Biochemist: What is the target, and where does the binder sit?

Structural biologist: It is a DinB-like domain-containing protein from unclassified Armatimonadota. The site spans helices and loops rich in charged and aromatic side chains. All structures and binding outcomes here are computed, not measured.

Biochemist: The target sequence is: MSALDGLLLAWDRQQAMILDLLDVVSDDHMSLRALEGRMTVGEHFQHISEVRMYWLGQIAAKNPGANINGPRLPFDGTRDGLRQALEGSHAAARSYLAASLESDSAGTPYDHPALYFGHMLWHEGWHVGQIDLALERGGAELSEEWAERALWERWRGPEEWE

The starting design, an 87-residue minibinder, is: NEEVSEETKEAAEEVLEELEDLYEDFKEAVKDLKSGGSSAKKREAVYALKRAMDPKFVAFVKEYGKNEELNNAAMDIVDKVLALYPH

Here is the predicted structure of the unmutated complex.
């Protein structure tokens, strides 16, 4: 497996983790918050997708001809809409990463496309942590077994996870 | 050449104008917070803006979201909102 293939696999596993988390949250828990004045669970998922697309938009504006392929879908207020936004933003980012990491091109606002990748992983982990706290405070704590499998063991490959 | 009737396009443009007006109203509030507000207050103002706009975006997407030109116009407004609190 090449380094490019490994990074794209990591991006796909990040997406799978986010979608599994979306699927385990019931509809009536979408309004839970980690603290008063913070995002709801649903707002965290929406924000994740919006920030992926926001920074791709900045890249496209500053680097004409950047290869960004994927629908830019607004959130429509539903769970299916959240899923579509996460899928579309994942596809758009994946297209950019696949093309730009292969060419090893420097650019702006990111000095290298790996920094976009690292930023999205960091940003999404930041919001997943708040989703986890919101669920715990709301009496909907993720089970230890589910969290170990879906959030942690997924990173160690199919031989260990299944 | 027209995938959307002129009446539908005019209705969509009215909704886009309402979204832009709401953004402009709250943009000034966010700027005022820099003079004496905390980043927590700025974040709360941006989220209040998003909560005020989201029902209009939801209605817009349900009615007009398949039209590429109109969808791009709506996403430009989303980008403006994110620029007030980018990560």
């Amino acid at each position: 497996m090449s380094a490019l293939d490994g990074l794209l696999l990591a991006w796909d596993r990040q997406q799978a983790m986010i979608l599994d988390l979306l699927d385990v949250v019931s509809d009536d828990h979408m309004s839970l918050r980690a603290l008063e004045g913070r995002m709801t669970v649903g707002e965290h998922f929406q924000h994740i997708s919006e920030v992926r697309m926001y920074w791709l938009g900045q890249i496209a504006a500053k680097n004409p001809g950047a290869n960004i392929n994927g629908p830019r879908l607004p959130f429509d207020g539903t769970r299916d809409g959240l899923r579509q936004a996460l899928e579309g933003s994942h596809a758009a980012a994946r297209s950019y990463l696949a093309a730009s990491l292969e060419s090893d091109s420097a650019g702006t606002p990111y000095d290298h496309p790996a920094l976009y990748f690292g930023h999205m992983l960091w940003h999404e982990g930041w919001h997943v942590g708040q989703i986890d706290l919101a669920l715990e405070r709301g009496g909907a704590e993720l089970s230890e077994e589910w969290a170990e499998r879906a959030l942690w063991e997924r990173w160690r490959g199919p031989e260990e996870w299944e | 050449n027209e995938e959307v009737s002129e009446e539908t396009k005019e209705a969509a443009e009215e909704v886009l104008e309402e979204l832009e007006d709401l953004y402009e109203d709250f943009k000034e509030a966010v700027k005022d917070l820099k003079s004496g507000g905390s980043s927590a207050k700025k974040r709360e103002a941006v989220y209040a803006l998003k909560r005020a706009m989201d029902p209009k975006f939801v209605a817009f997407v349900k009615e007009y979201g398949k039209n590429e030109e109109l969808n791009n116009a709506a996403m430009d407004i989303v980008d403006k909102v994110l620029a007030l609190y980018p990560h």

Each trial modifies the incumbent, the best design so far. If we introduce R43Y/R51Y, should we expect improvement?

Structural biologist: No, expect a large decline. On the binder's second helix, R43 lies near the target's like-charged R38, while R51 forms a salt bridge with target E43. The variant has no reliable placement, and losing that bridge may be why.

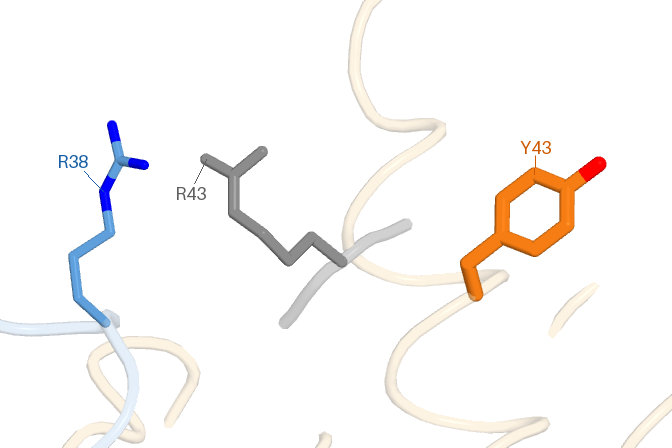
R43Y near target R38, overlaid on the earlier pose, with the old side chain gray, the new one orange and target residues blue. These views use one predicted model apiece and draw its polar contacts as dashes; the text counts only contacts that most of the models share.

Biochemist: How does R51N change affinity?

Structural biologist: It is predicted to lower it sharply, leaving the pose uncertain. Asparagine is short and neutral, so the bridge to target E43 apparently matters more than relieving repulsion from target R33.

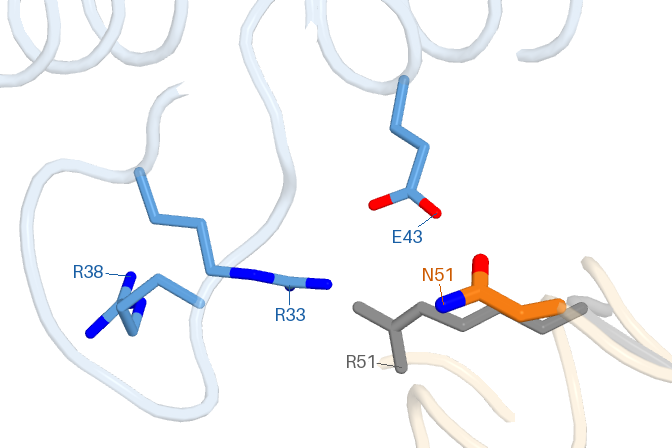
R51N with target R33, R38 and E43.

Biochemist: Does E44I/Y47F cost us anything?

Structural biologist: Yes, much predicted binding is lost. Binder E44 grazes target G37, and binder Y47 rests on target M39. Without a dependable pose, I cannot separate losing the charge from losing the hydroxyl.

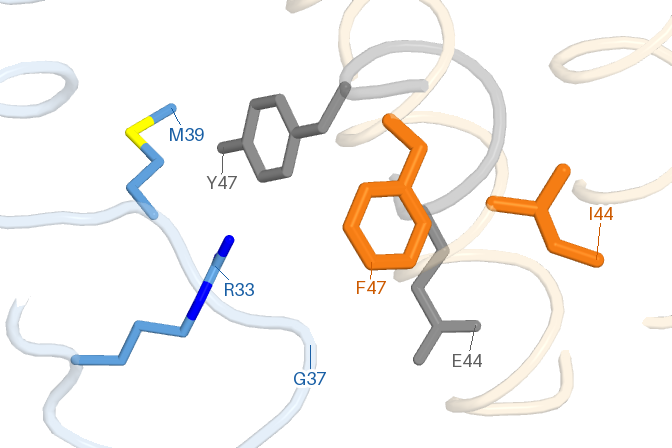
E44I/Y47F with target R33, G37 and M39.

Biochemist: What happens with N71L/M75V?

Structural biologist: Predicted binding deteriorates, and the placement becomes doubtful. On the binder's third helix, N71 meets target P74 and M75 meets target R72. Valine may lack methionine's reach, though either substitution could be responsible.

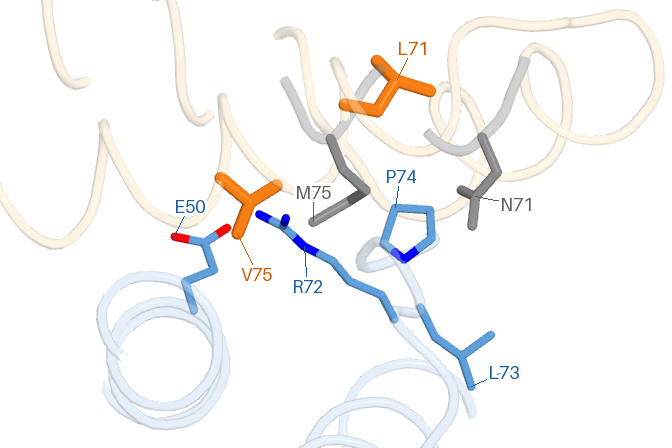
N71L/M75V overlaid on the earlier pose, with target R72, L73 and P74.

Biochemist: Does R43D/K62R gain or lose affinity?

Structural biologist: It loses heavily in the prediction, with no trustworthy pose. Aspartate might be expected to suit target R38, and binder K62, which only brushes target D76, keeps its charge as arginine. The contacts don't explain this.

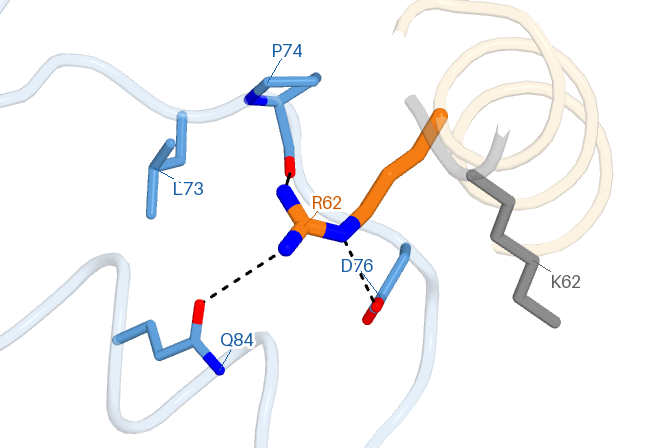
K62R with target L73, P74 and D76.

Biochemist: Does D79E/A83I make it bind better?

Structural biologist: No, modelled binding is far worse, and the pose is unresolved. Binder D79 pairs with target R72, and both D79 and A83 lie against target Y54. Larger side chains may crowd that ring.

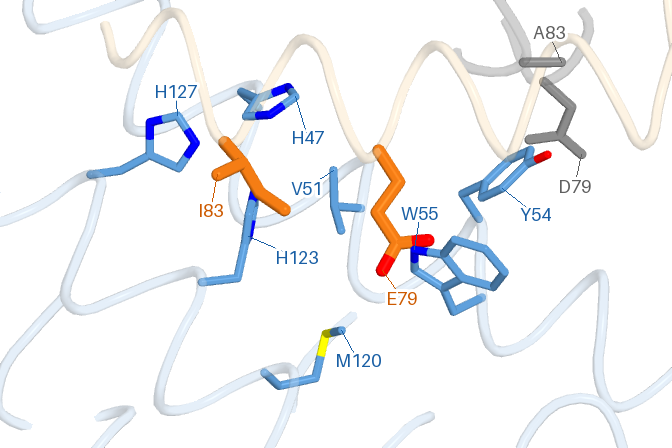
D79E/A83I overlaid on the earlier pose, with target residues including Y54, W55 and H123.

Biochemist: Should we expect L82K to help?

Structural biologist: No, expect a steep decline, without a convincing pose. Binder L82 packs against target E50 and Y54. Lysine could in principle pair with the glutamate, but this spot seems to want a nonpolar surface.

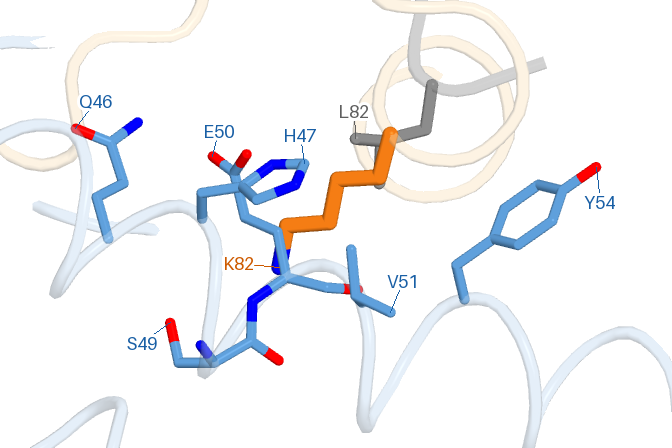
L82K overlaid on the earlier pose, with target residues including H47, E50 and Y54.

Biochemist: How does N71F/V78Y change affinity?

Structural biologist: It raises predicted affinity, and the variant becomes the incumbent. Binder V78 scarcely reaches target E50, whereas Y78 hydrogen-bonds to it and lies against target R72, L73 and P74. Binder F71 gives up target P74 and merely skims L73. Elsewhere, binder E44 pairs with target R33, and binder F57 meets target P74. Tyrosine's ring and hydroxyl plausibly drive the gain, but this trial doesn't isolate them.

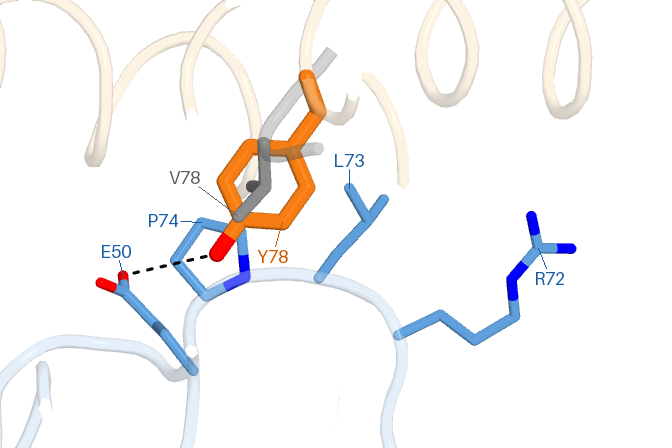
V78Y with target E50, R72, L73 and P74.

Biochemist: Does R51K/A83F cost us anything?

Structural biologist: Yes, a great deal of predicted binding. Despite keeping the charge, binder K51 hardly reaches target E43, and binder E44 loses its bridge to target R33. Binder F83 still meets target Y54, as alanine does. Lysine's shorter reach is one suspect.

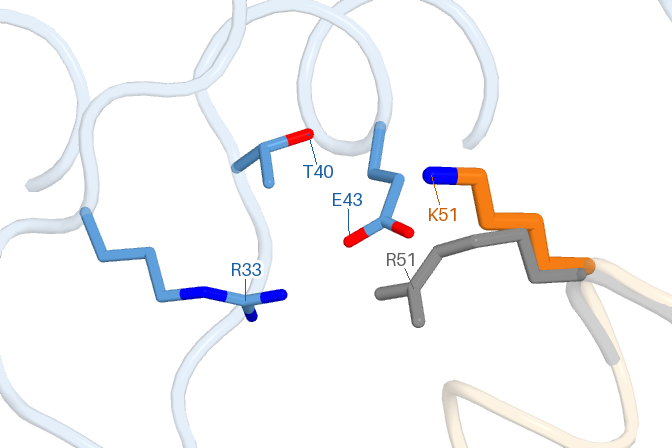
R51K with target R33, T40 and E43.

Biochemist: What happens with D54R/Y78Q?

Structural biologist: Modelled binding deteriorates badly, and the pose shifts. Binder R54 lies against target E43, abandoning aspartate's hydrogen bond to target Q46. Binder Q78 touches target E50 but loses tyrosine's hydrogen bond and loop packing. The salt bridges from binder E44, K50 and R51 also disappear.

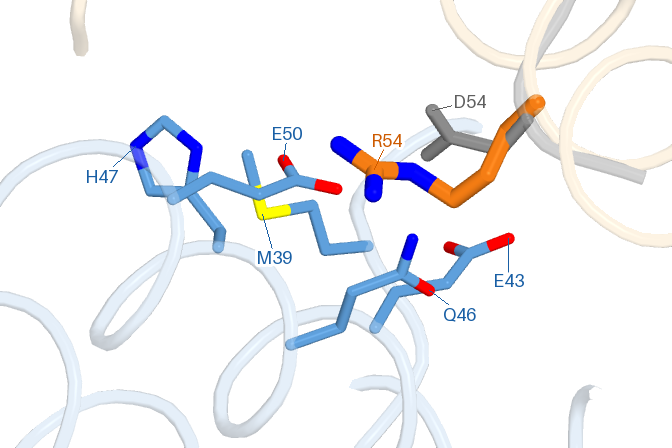
D54R with target E43, Q46 and E50, the old binder overlaid on the new pose.

Biochemist: Does V58A gain or lose affinity?

Structural biologist: It gains greatly in the prediction and becomes the incumbent. Like valine, alanine touches target P74 and D76. Binder D54 trades its hydrogen bond to target Q46 for packing on target F75, and binder Y78 now also packs against target E50. The smaller side chain probably lets the helix settle against the loop, and alanine favors helices too.

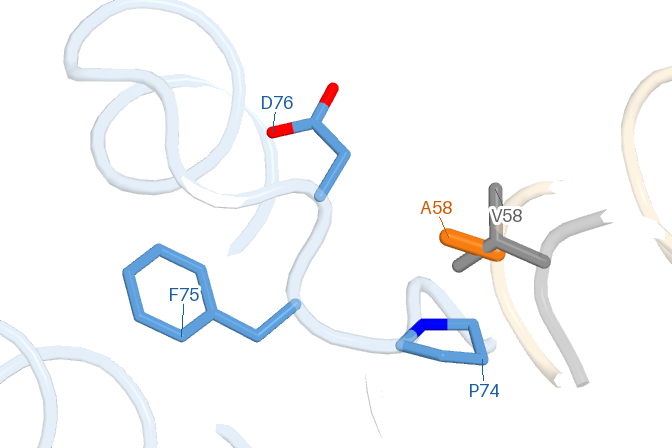
V58A with target P74, F75 and D76.

Biochemist: Does R51K/D54Y make it bind better?

Structural biologist: No, predicted binding is much worse, with no credible pose. The substitutions remove the arginine that bridges to target E43 and put a bulky ring where aspartate meets target F75. Either could hurt.

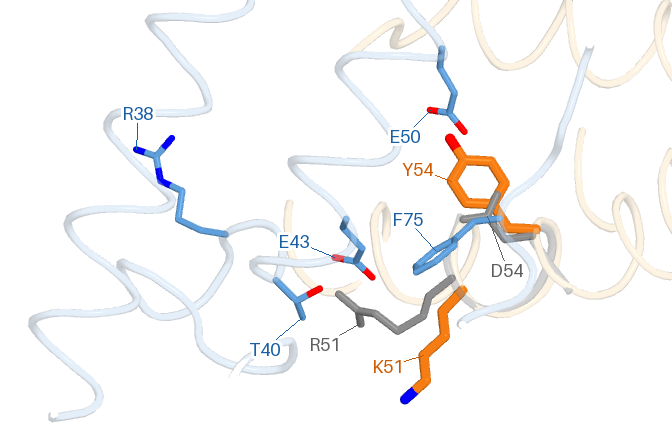
R51K/D54Y overlaid on the earlier pose, with target E43, E50 and F75.

Biochemist: Should we expect improvement from R43L/E44D?

Structural biologist: No, expect no meaningful change, so the incumbent stays. Binder L43 packs against target R38 as arginine does, without the repulsion. Binder D44 keeps glutamate's contact with target G37 and bridges to target R33. The contacts don't explain why this brings no gain.

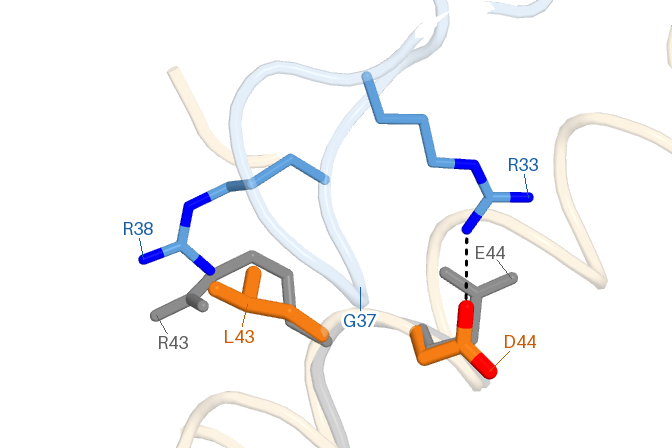
R43L/E44D with target R33, G37 and R38.

Biochemist: How does R43Y/A74M change affinity?

Structural biologist: It raises computed affinity, and both substitutions carry forward. Binder Y43 lies against target R38 without arginine's like charge, while binder position 74 has no steady target contact before or after. Binder E44 gains a backbone hydrogen bond with target G37, and binder D79 regains its starting contact with target Y54. Aromatic rings often suit arginine, but methionine may contribute indirectly. In hindsight, the first trial's decline more likely reflects R51Y.

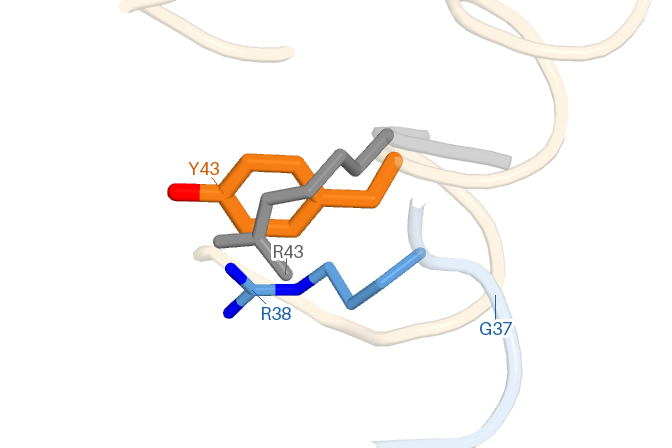
R43Y with target G37 and R38.

Biochemist: Does A58R/D79E cost us anything?

Structural biologist: Yes, predicted binding falls steeply. Binder R58 hydrogen-bonds to target Q46 and the backbone of F75, but loses alanine's contact with target P74. Binder E79 keeps the bridge to target R72 yet leaves Y54, and binder D54 leaves target F75. New hydrogen bonds apparently don't make up for lost packing.

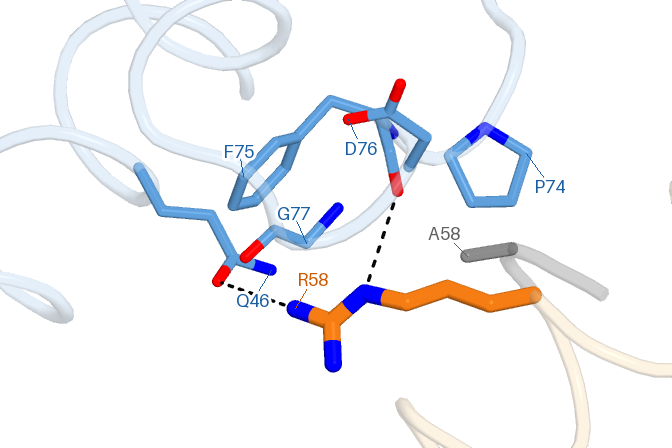
A58R with target Q46, P74, F75 and D76.

Biochemist: What happens with R51K/A58V?

Structural biologist: Modelled binding deteriorates sharply. Binder K51 again falls short of a bridge to target E43, and binder E44 loses its own to target R33. Binder V58 keeps target D76 but loses P74. Both substitutions echo earlier unfavorable patterns, so neither takes sole blame.

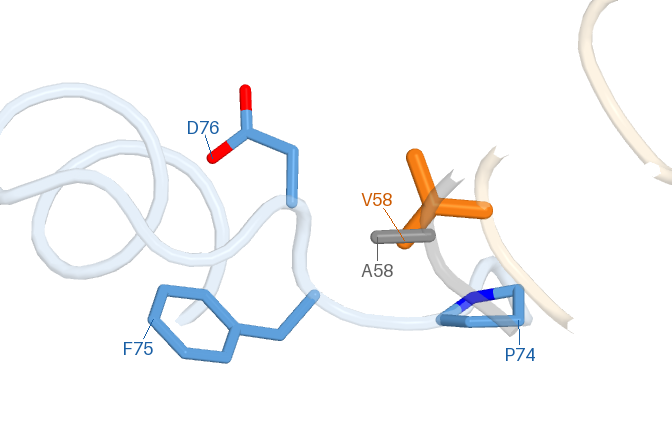
A58V with target P74, F75 and D76.

Biochemist: Does M75W/L82N gain or lose affinity?

Structural biologist: It loses a great deal of predicted affinity. Binder W75 keeps target R72 and adds P74, but binder A58 loses that proline. Binder N82 keeps target Y54 while losing leucine's contact with E50. Tryptophan's bulk may be disruptive, and a polar residue at 82 may be unwelcome, as L82K suggests.

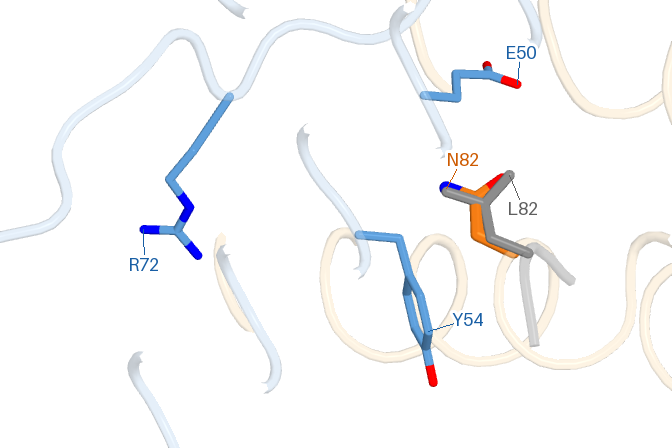
L82N with target E50, Y54 and R72.

Biochemist: Which design comes out best?

Structural biologist: The one carrying R43Y/V58A/N71F/A74M/V78Y, predicted with a confident interface to bind far better than the start. Its sequence is: NEEVSEETKEAAEEVLEELEDLYEDFKEAVKDLKSGGSSAKKYEAVYALKRAMDPKFAAFVKEYGKNEELFNAMMDIYDKVLALYPH

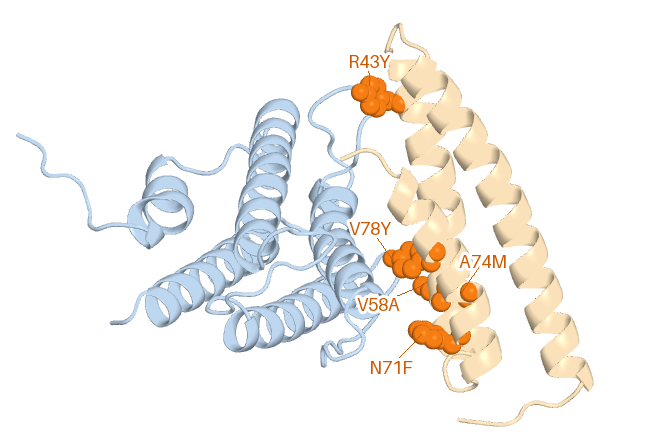
The final complex, with the target pale blue, the binder pale orange and side chains that differ from the start as orange spheres.

Biochemist: So what does this target want from a binder?

Structural biologist: On the binder's second helix, the predictions favor arginine at 51 for target E43, and small alanine at 58 against the loop around target P74, flanked by binder F57 and V61. Binder Y43 and Y47 cover target R38 and M39, while binder E44 and K50 pair with target R33 and E50.

On the third helix, they favor tyrosine at 78, hydrogen-bonding to target E50 and packing on P74, and nonpolar leucine at 82 against target E50 and Y54. Binder M75 and D79 engage target R72, and the binder's terminal H87 backbone hydrogen-bonds to target histidines.

They argue against replacing binder R51, even with lysine, enlarging position 58 or making 82 polar. Bulkier residues at binder 54, 79 and 83 also look risky, although those substitutions appear only in pairs, as does each one bringing in or replacing tyrosine at 43 or 78.